# Designing an antibody Fv against the chaperone NapD

Target, NapD from Sutterellaceae: MFYSGVLVTANPGELEKAVQSVEGKGLEIYHRDPDAERFIAVIEGETIQSEADLFKDLITLPGIQNVSLVANLEDTEEEQQ

Starting Fv, numbered sequentially along each chain: VH: EVQLEQSGAELMKPGASVKISCKATGYRSTFGFTEWIKQRPGHSLEWIGEIMFNLGMIYYNEKVKGKVTFTADASSNTAYMQLSSLTSEDSAVYYCARRGFLGTYWGQGTTLTVSS VL: DIELTQSPATLSVTPGDSVSLSCRASQSVSKSLHWYQQKSHESPRLLIKYASTLVSGIPSRFSGSGSGTDFTLSINSVETEDFGVYFCQQIYRTPYTFGGGTKLDIK

Folding the sequences together gives this model.
């Protein structure tokens, strides 16, 4: 299982719209920064390719100005223990 | 395994400053906020603030404005919380916690006692 | 600040009972709510993240539900190791406030 953290910047005045777009894809919102109109979401996938596909899809969603990858992680026993 | 080890208990006089450390081991990613939480005996948990140094993100609870300063050392994967101008109201157990992708991992707590 | 109100304050049960613990937020936190267990003299342990996602290594008798302002932690068939205090925390926006806790006692 692979996890990616993405920093999403909303269009001006559209933070809630952008959050709803990302939540509509089933993603968890890790952190909200309303003053900067941005948030961090978590992409979860069984493969690196499935994460990359979802990353590309996020860029197209309503209310989103920019999406930047800020972290990757493969779920391992060390992380869980 | 992911572990957070905090510095040991402190006995301090009013007006002093103290710096509590939180070292993370077993973590393969630098991603995630380090949270700081206060718990006085018989009380609920109080969020102090958080830091994610690699993104330059620092947030404080407004109630601790001017009391608390967060820093971090990436090379040792250690976060720090400094408390200044100590009063008896600062006596508590202080936890660090690392909020990662899979879960939140807590340190063992640091007991701070401020006595006259 | 978003206030979290937990009820009941204390719940006394016999092992084998099933229980539900309530957490209400003063405003919507969407699904950005975590549940913790804290045993005496220990650090809190994360049980449920984002309202309903069971954390790896947590027994399946724990479950969470809710969104917006009303959240529930359920324990199906309480075991003796489950006694302690349960806290909810919202991570919707800072400050990330906690509820006052529900103490689960053995009857």
């Amino acid at each position: 299982m692979f996890y990616s953290g993405v920093l999403v910047t909303a269009n001006p005045g559209e933070l809630e719209k952008a959050v709803q777009s990302v939540e509509g894809k089933g993603l968890e919102i890790y952190h909200r920064d309303p003053d900067a109109e941005r948030f961090i979401a978590v992409i979860e996938g069984e493969t690196i390719q499935s994460e990359a596909d979802l990353f590309k899809d996020l860029i197209t969603l309503p209310g989103i100005q920019n999406v930047s990858l800020v972290a990757n992680l493969e779920d391992t026993e060390e992380e869980q223990q | 395994e992911v572990q957070l080890e905090q510095s040991g208990a402190e006995l301090m006089k009013p007006g002093a400053s103290v710096k509590i450390s939180c070292k993370a081991t077993g973590y393969r990613s630098t991603f995630g906020f380090t949270e700081w939480i206060k718990q006085r005996p018989g009380h609920s948990l109080e969020w102090i603030g958080e830091i994610m140094f690699n993104l330059g993100m620092i947030y404080y609870n407004e109630k601790v404005k001017g009391k608390v300063t967060f820093t971090a050392d990436a090379s040792s994967n250690t976060a720090y919380m400094q408390l200044s101008s100590l009063t008896s109201e600062d006596s508590a157990v202080y936890y660090c916690a690392r909020r990662g992708f899979l879960g939140t991992y807590w340190g063992q707590g640091t007991t701070l006692t401020v006595s006259s | 600040d978003i206030e979290l109100t937990q009820s009941p304050a204390t719940l006394s049960v016999t092992p084998g009972d099933s229980v539900s613990l309530s957490c209400r937020a003063s405003q919507s936190v969407s699904k950005s709510l975590h549940w913790y267990q804290q045993k005496s003299h220990e650090s809190p342990r994360l049980l449920i993240k984002y309202a309903s996602t069971l954390v790896s290594g947590i027994p399946s008798r724990f479950s969470g539900s809710g969104s917006g302002t009303d959240f529930t932690l359920s324990i199906n068939s309480v075991e003796t190791e489950d006694f302690g205090v349960y806290f909810c925390q919202q991570i919707y926006r800072t400050p990330y406030t906690f509820g006052g806790g529900t103490k689960l006692d053995i009857k």

All structures and outcomes here come from computational prediction, and none has been measured in an experiment.

## The heavy-chain loops and their light-chain neighbours

The first candidate, heavy-chain L55P+Y59K+R99Q+Y105N, is predicted to bind far worse than the starting design, which remains the reference. In the reference, heavy-chain L55 rests on target V70, heavy-chain Y59 hydrogen-bonds to target D33, and heavy-chain R99 bonds to the backbone of target Y30. The candidate cannot be placed reliably on NapD, so the damage cannot be traced to one mutation.

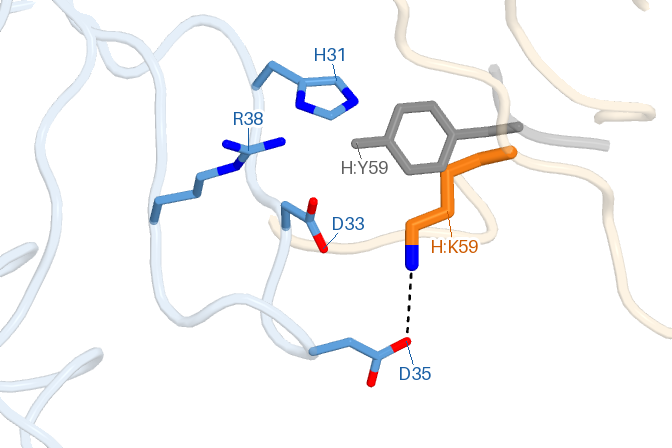
Heavy-chain Y59K is shown with the old side chain in gray, the new one in orange, and target H31, D33, D35 and R38 in blue. Here and below, any dashes link polar atoms that lie close in one sampled model; the text goes by what most predictions agree on, which may be fewer bonds.

Heavy-chain F31Y+F101L with light-chain Y50T+S56D is predicted to bind worse. Heavy-chain F31 lies against target Y30, I40, V70 and A71, whereas the tyrosine meets N72 as the Fv moves, perhaps because its hydroxyl suits that largely nonpolar patch poorly. Heavy-chain L101 keeps target Y3 and V42 and reaches E74, but gives up the rest of the phenylalanine's footprint. Light-chain T50 only grazes target E28.

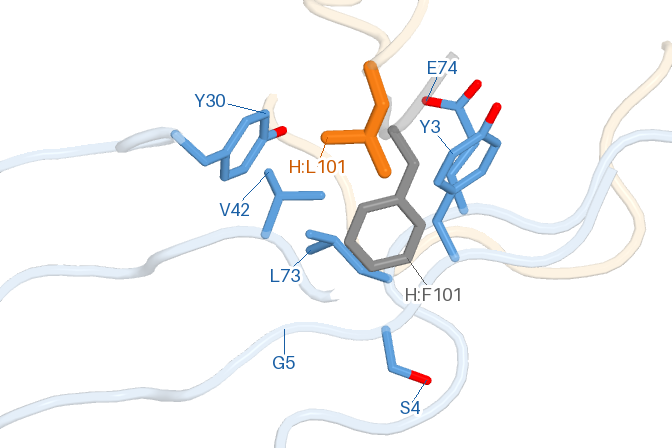
Heavy-chain F101L is shown among target Y3, V42, L73 and E74.

Combining heavy-chain R99V with light-chain Y50R+T53N+S56W gives far worse predicted binding. Valine has no side-chain donor to replace the arginine's at target Y30, and the light-chain Y50 ring that leans on target E28 is gone. An arginine near that glutamate might seem attractive, but no dependable complex emerges to support the pairing.

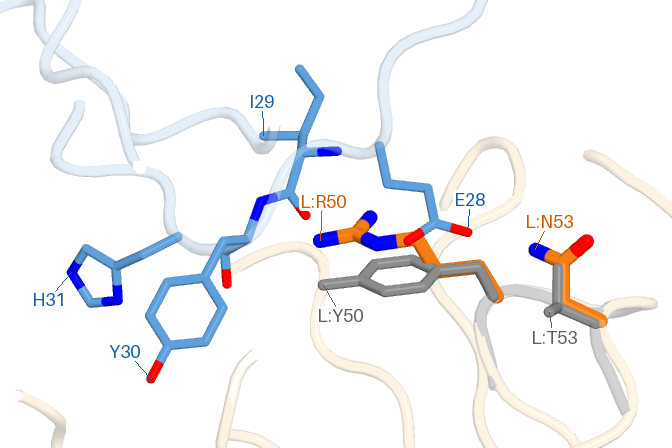
Light-chain Y50R+T53N is overlaid on the reference pose beside target E28, I29, Y30 and H31.

Heavy-chain F33Y with light-chain S30Y+S32L+Y96R is predicted to bind far worse. In the reference, heavy-chain F33 sits against target Y30 and H31, while light-chain S32 and Y96 hydrogen-bond to target R32 and H31, respectively. Disturbing this stretch from both chains may be the problem, although the candidate's own contacts are uncertain.

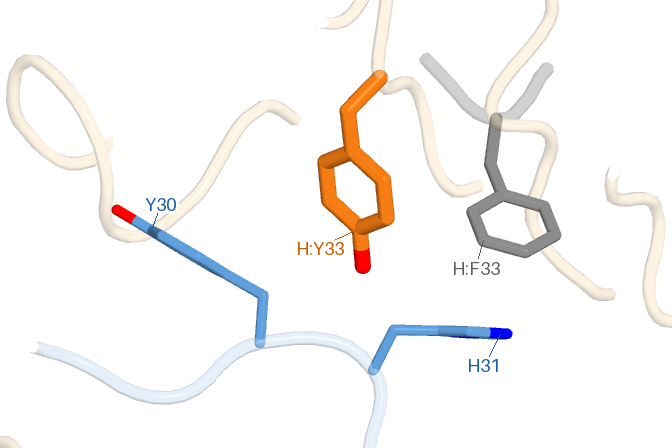
Heavy-chain F33Y appears beside target Y30 and H31.

With heavy-chain R28T+R99N+G100Y+L102Y, the Fv is predicted to bind worse. It settles differently, and heavy-chain N99 stays against target Y30 but lacks the arginine's bond to that residue's backbone, plausibly because it is too short. Heavy-chain L102 contacts target Y3, D75 and E79, whereas the bulkier tyrosine merely brushes L73.

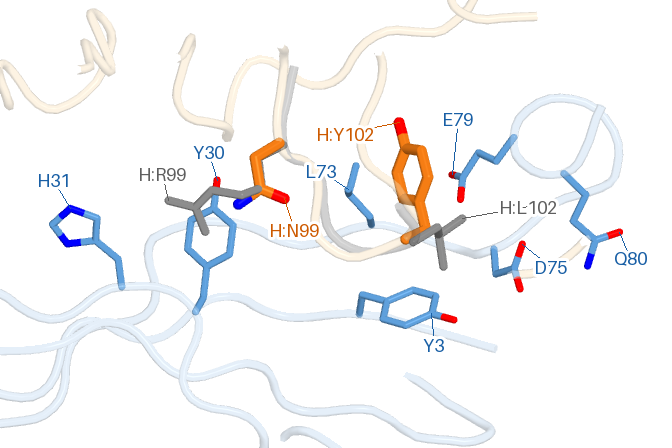
Heavy-chain R99N+L102Y is shown with target Y3, Y30, H31, L73, D75 and E79.

Heavy-chain F31Q+F33W+L102I with light-chain Y50L is predicted to bind far worse. Both heavy-chain phenylalanines that meet target Y30 change, one becoming polar and the other larger. This could spoil the fit around the tyrosine, but the modelled complex is too uncertain to show it.

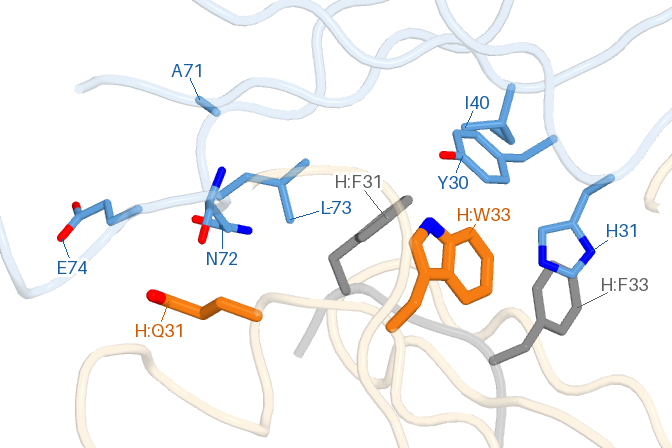
Heavy-chain F31Q+F33W is drawn near target Y30, H31, I40 and A71.

For heavy-chain R99A+L102Q with light-chain S30N+S56Y, predicted binding is far worse, and no trustworthy placement is found. The two light-chain serines make little or no contact in the reference. Suspicion therefore falls on the heavy chain, which loses the arginine at target Y30 and the nonpolar leucine at target Y3.

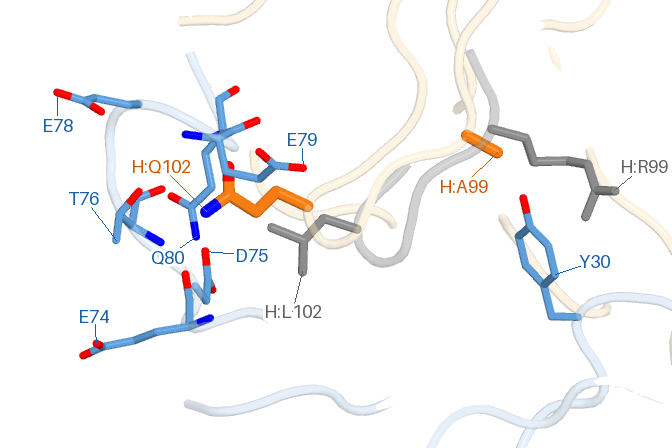
Heavy-chain R99A+L102Q is overlaid on the reference pose near target Y30, D75 and E79.

## Heavy-chain CDR2 and CDR3, and light-chain CDR1

Heavy-chain M52F+F53Y+N54Q+F101P is predicted to bind worse. Heavy-chain F101 spans target Y3, S4, G5, V42, A71 and L73, while the compact proline retains only Y3, V42 and L73, and the Fv changes position. The mutated CDR2 residues make at most glancing contacts and offer no evident compensation.

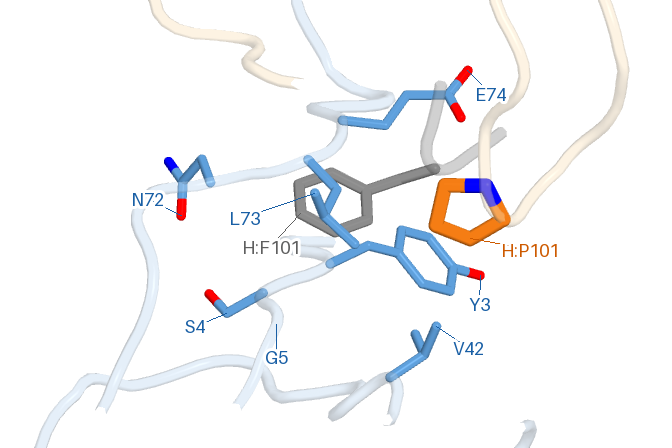
Heavy-chain F101P is shown with target Y3, S4, G5, V42 and L73.

Heavy-chain G100L+F101P with light-chain S32F+I91Q is predicted to bind better and becomes the reference. Light-chain F32 trades the serine's hydrogen bond to target R32 for packing against target I29 and R32, a sensible setting for an aromatic ring. Heavy-chain P101 again meets target Y3, V42 and L73, while heavy-chain L100 and light-chain Q91 make no lasting contact.

Elsewhere, light-chain K31 gains a salt bridge to target E23, light-chain Y50 a hydrogen bond to target E28, and heavy-chain F31 a contact with target L73. The proline has now accompanied both a loss and a gain, so the mutations around it probably make the difference.

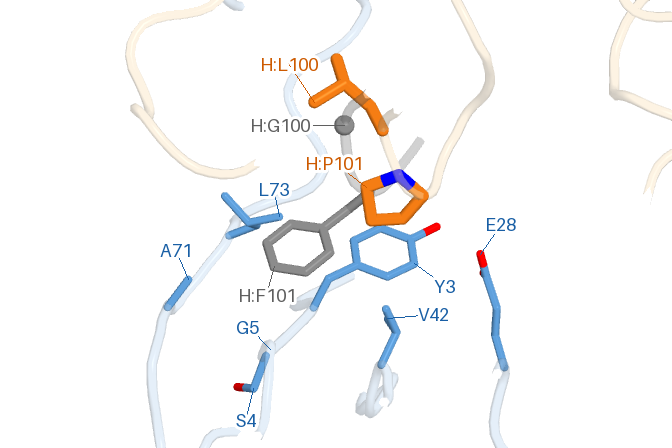
Heavy-chain G100L+F101P appears with target Y3, E28, V42, A71 and L73.

Heavy-chain F33Y+R99F with light-chain F32V+R93I is predicted to bind far worse than this new reference. Phenylalanine cannot reproduce the side-chain hydrogen bonding of heavy-chain R99, and valine removes the light-chain ring from target I29 and R32. Either could matter, as could the hydroxyl added to heavy-chain F33, but there is no reliable structure to distinguish them.

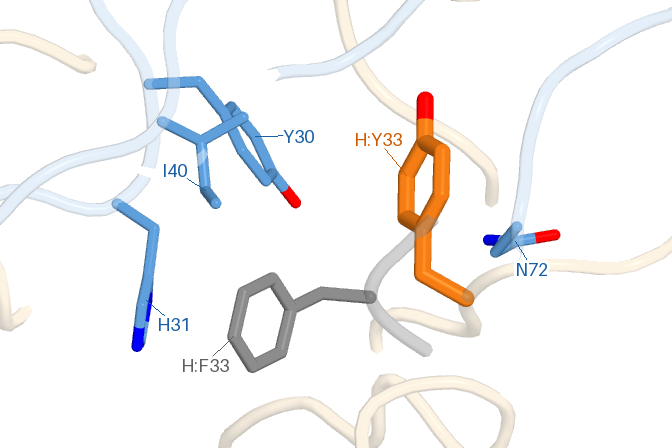
Heavy-chain F33Y is drawn with target Y30, H31, I40 and N72.

Heavy-chain R28K+M52N+Y59K+G103N is predicted to bind better, and all four mutations pass into the reference. Heavy-chain K59 replaces the tyrosine's packing and hydrogen bond with a salt bridge to target D33. Heavy-chain N103 hydrogen-bonds to target E77, as the unchanged heavy-chain Y105 now does, while heavy-chain K28 and N52 have no persistent partner. Target H31 exchanges its bond to heavy-chain E50 for one to R99.

Matching acidic target residues with a positive charge and hydrogen-bond donors is a plausible source of the gain. Y59K also occurs in the first candidate, which shows how a poor combination can conceal an acceptable mutation.

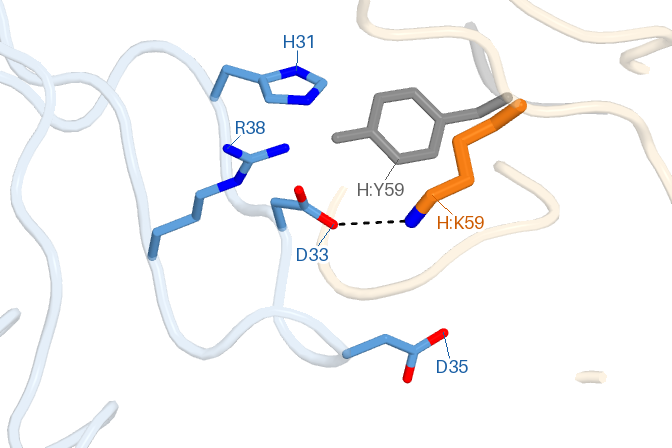
Heavy-chain Y59K is shown beside target H31, D33, D35 and R38.

## The loops around target E28 to R32

Heavy-chain G32H+F33L+L102V with light-chain Q91L is predicted to bind far worse. In the current reference, light-chain Q91 hydrogen-bonds to the backbone of target Y30, which a leucine side chain cannot do. The smaller heavy-chain L33 and V102 lose target I40 and D75, respectively, and heavy-chain L55 and M57 come away from target V70 and I40. New polar contacts elsewhere apparently do not repay these losses.

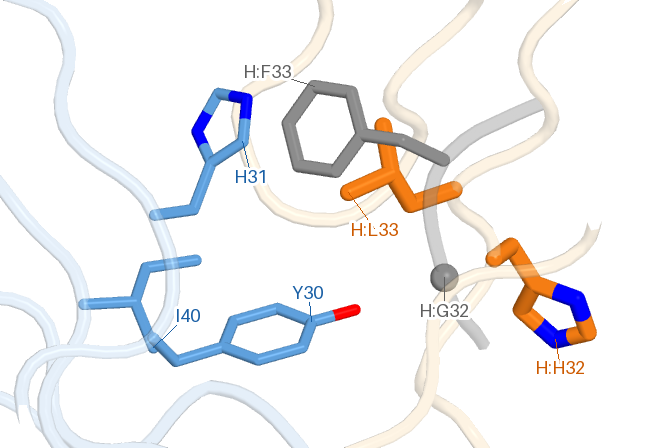
Heavy-chain G32H+F33L appears next to target Y30, H31 and I40.

Joining heavy-chain F33M+E50L+L102F to light-chain K49E makes predicted binding far worse. Light-chain K49, a framework residue, forms a salt bridge with target E28, so reversing its charge would be expected to cause repulsion. The heavy-chain packing at target Y30 and Y3 may also suffer, though the candidate's position is unresolved.

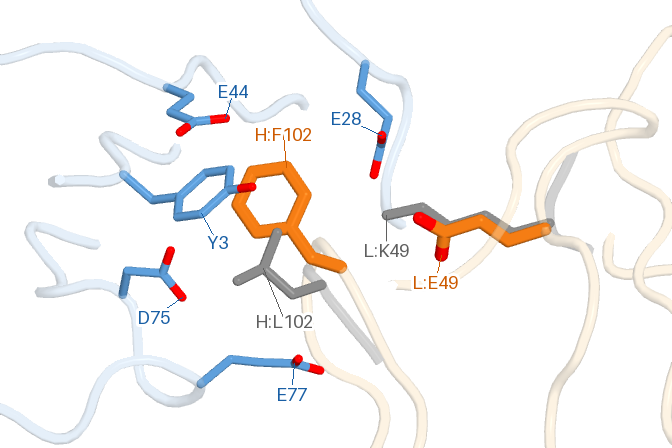
Heavy-chain L102F and light-chain K49E are overlaid on the reference pose with target Y3, E28, E44 and D75.

Heavy-chain R99W+L100F+L102G with light-chain F32S is predicted to bind far worse. In the displaced complex, heavy-chain W99 keeps its own backbone bond to target Y30 but loses the arginine's bonds to the Y30 backbone and H31. Heavy-chain G102 has no side chain to offer target Y3 or D75. Light-chain S32 recovers its hydrogen bond to target R32 at the expense of the ring's packing.

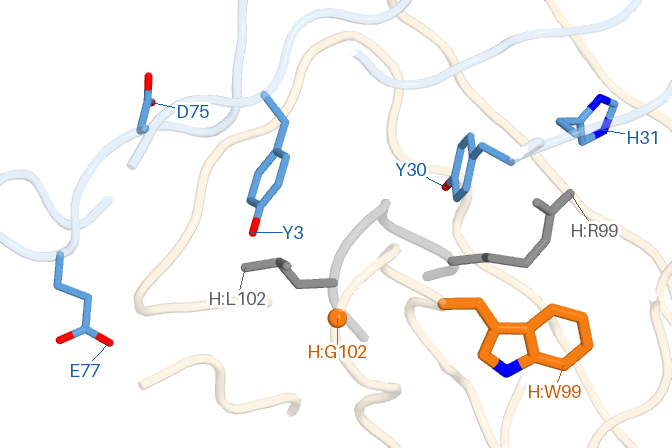
Heavy-chain R99W+L102G is shown with target Y3, Y30, H31, D75 and E77.

The candidate carrying heavy-chain F31Y+M57F and light-chain Y92V+Y96R is predicted to bind far worse. Heavy-chain Y31 again leaves target Y30 and meets N72, and light-chain V92 loses the tyrosine's hydrogen bonds to target E16 and R32. Heavy-chain F57 extends beyond the methionine's contact with target I40 to L7, H31, D33 and R38. A broader footprint at one position evidently does not guarantee a better interface.

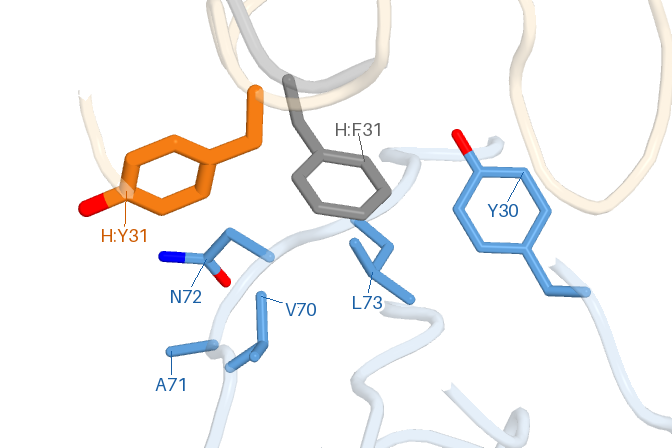
Heavy-chain F31Y is drawn among target Y30, V70, A71, N72 and L73.

Heavy-chain L55G+L102V with light-chain F32W+Y92F is predicted to bind worse. Trimming the heavy-chain leucines removes their contacts with target V70, Y3 and D75. Light-chain F92 stays on target R32 but has no hydroxyl for target E16, and the salt bridge from light-chain K49 to target E28 disappears. Light-chain W32 adds contact with target Y30, seemingly too little to compensate.

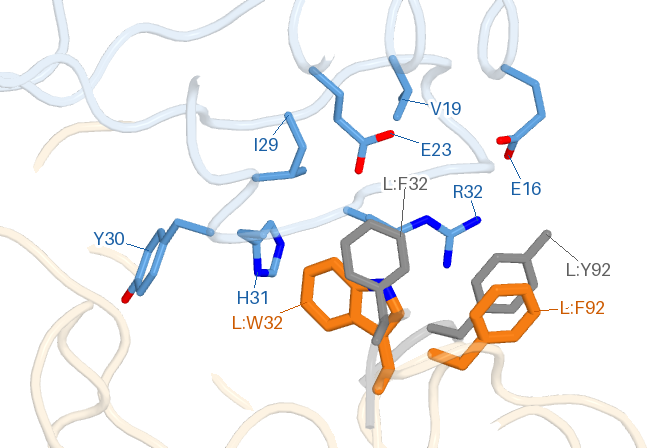
Light-chain F32W+Y92F is shown near target E16, I29, Y30 and R32.

With heavy-chain G26P+R99L+L100V+N103A, the Fv is predicted to bind far worse. Heavy-chain L99 only skims target Y30, and heavy-chain A103 cannot make the asparagine's bond to target E77. The complex rearranges, moving heavy-chain P101 from target Y3 and V42 to E28, which suggests that the lost polar contacts help to position CDR3.

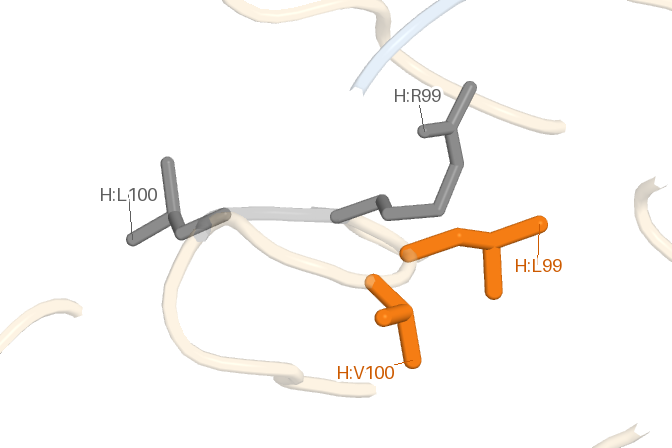
Heavy-chain R99L+L100V is shown with the reference overlaid on the candidate's pose and no target residue near enough to draw.

## What NapD wants from a binder

The best design carries heavy-chain R28K+M52N+Y59K+G100L+F101P+G103N and light-chain S32F+I91Q. It is predicted to bind far better than the start, with moderate confidence in its modelled interface.

Final Fv: VH: EVQLEQSGAELMKPGASVKISCKATGYKSTFGFTEWIKQRPGHSLEWIGEINFNLGMIKYNEKVKGKVTFTADASSNTAYMQLSSLTSEDSAVYYCARRLPLNTYWGQGTTLTVSS VL: DIELTQSPATLSVTPGDSVSLSCRASQSVSKFLHWYQQKSHESPRLLIKYASTLVSGIPSRFSGSGSGTDFTLSINSVETEDFGVYFCQQQYRTPYTFGGGTKLDIK

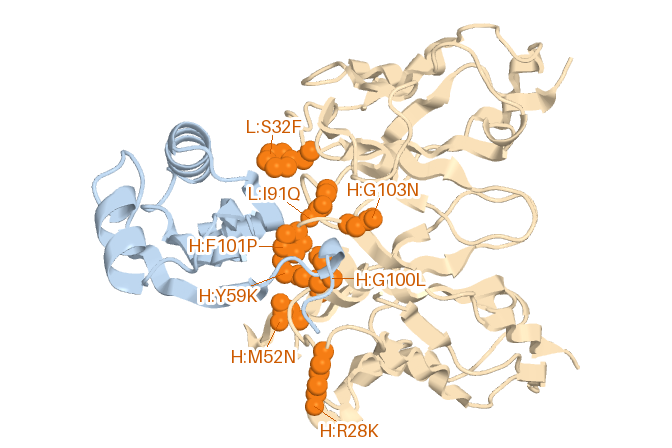
The final complex is shown with NapD in pale blue, the Fv in pale orange, and side chains that differ from the start as orange spheres.

The predictions favor a binder that surrounds target E28 to D33 with aromatic rings and well-placed polar groups. At the centre, heavy-chain F31 and F33 lie against target Y30, while heavy-chain R99 and light-chain Q91 hydrogen-bond to its backbone. Light-chain F32 and Y92 cover target R32, with the tyrosine also reaching target E16. Light-chain K49 and heavy-chain K59 supply positive charges for target E28 and D33, and light-chain Y50 adds a ring beside E28.

Around this centre, the predictions favor nonpolar side chains at heavy-chain L55, M57, P101 and L102, facing target V70, I40, V42 and Y3. They also favor hydrogen-bond donors at heavy-chain N103 and Y105 for target E77.

They disfavor replacing heavy-chain F31, F33, R99 or L102, since every candidate that does so fares worse, even with a conservative substitution. Stripping polar groups from light-chain Q91 or Y92, or placing a negative charge beside target E28, also looks unfavorable. Because every candidate combines several mutations, these preferences remain inferences from patterns across candidates.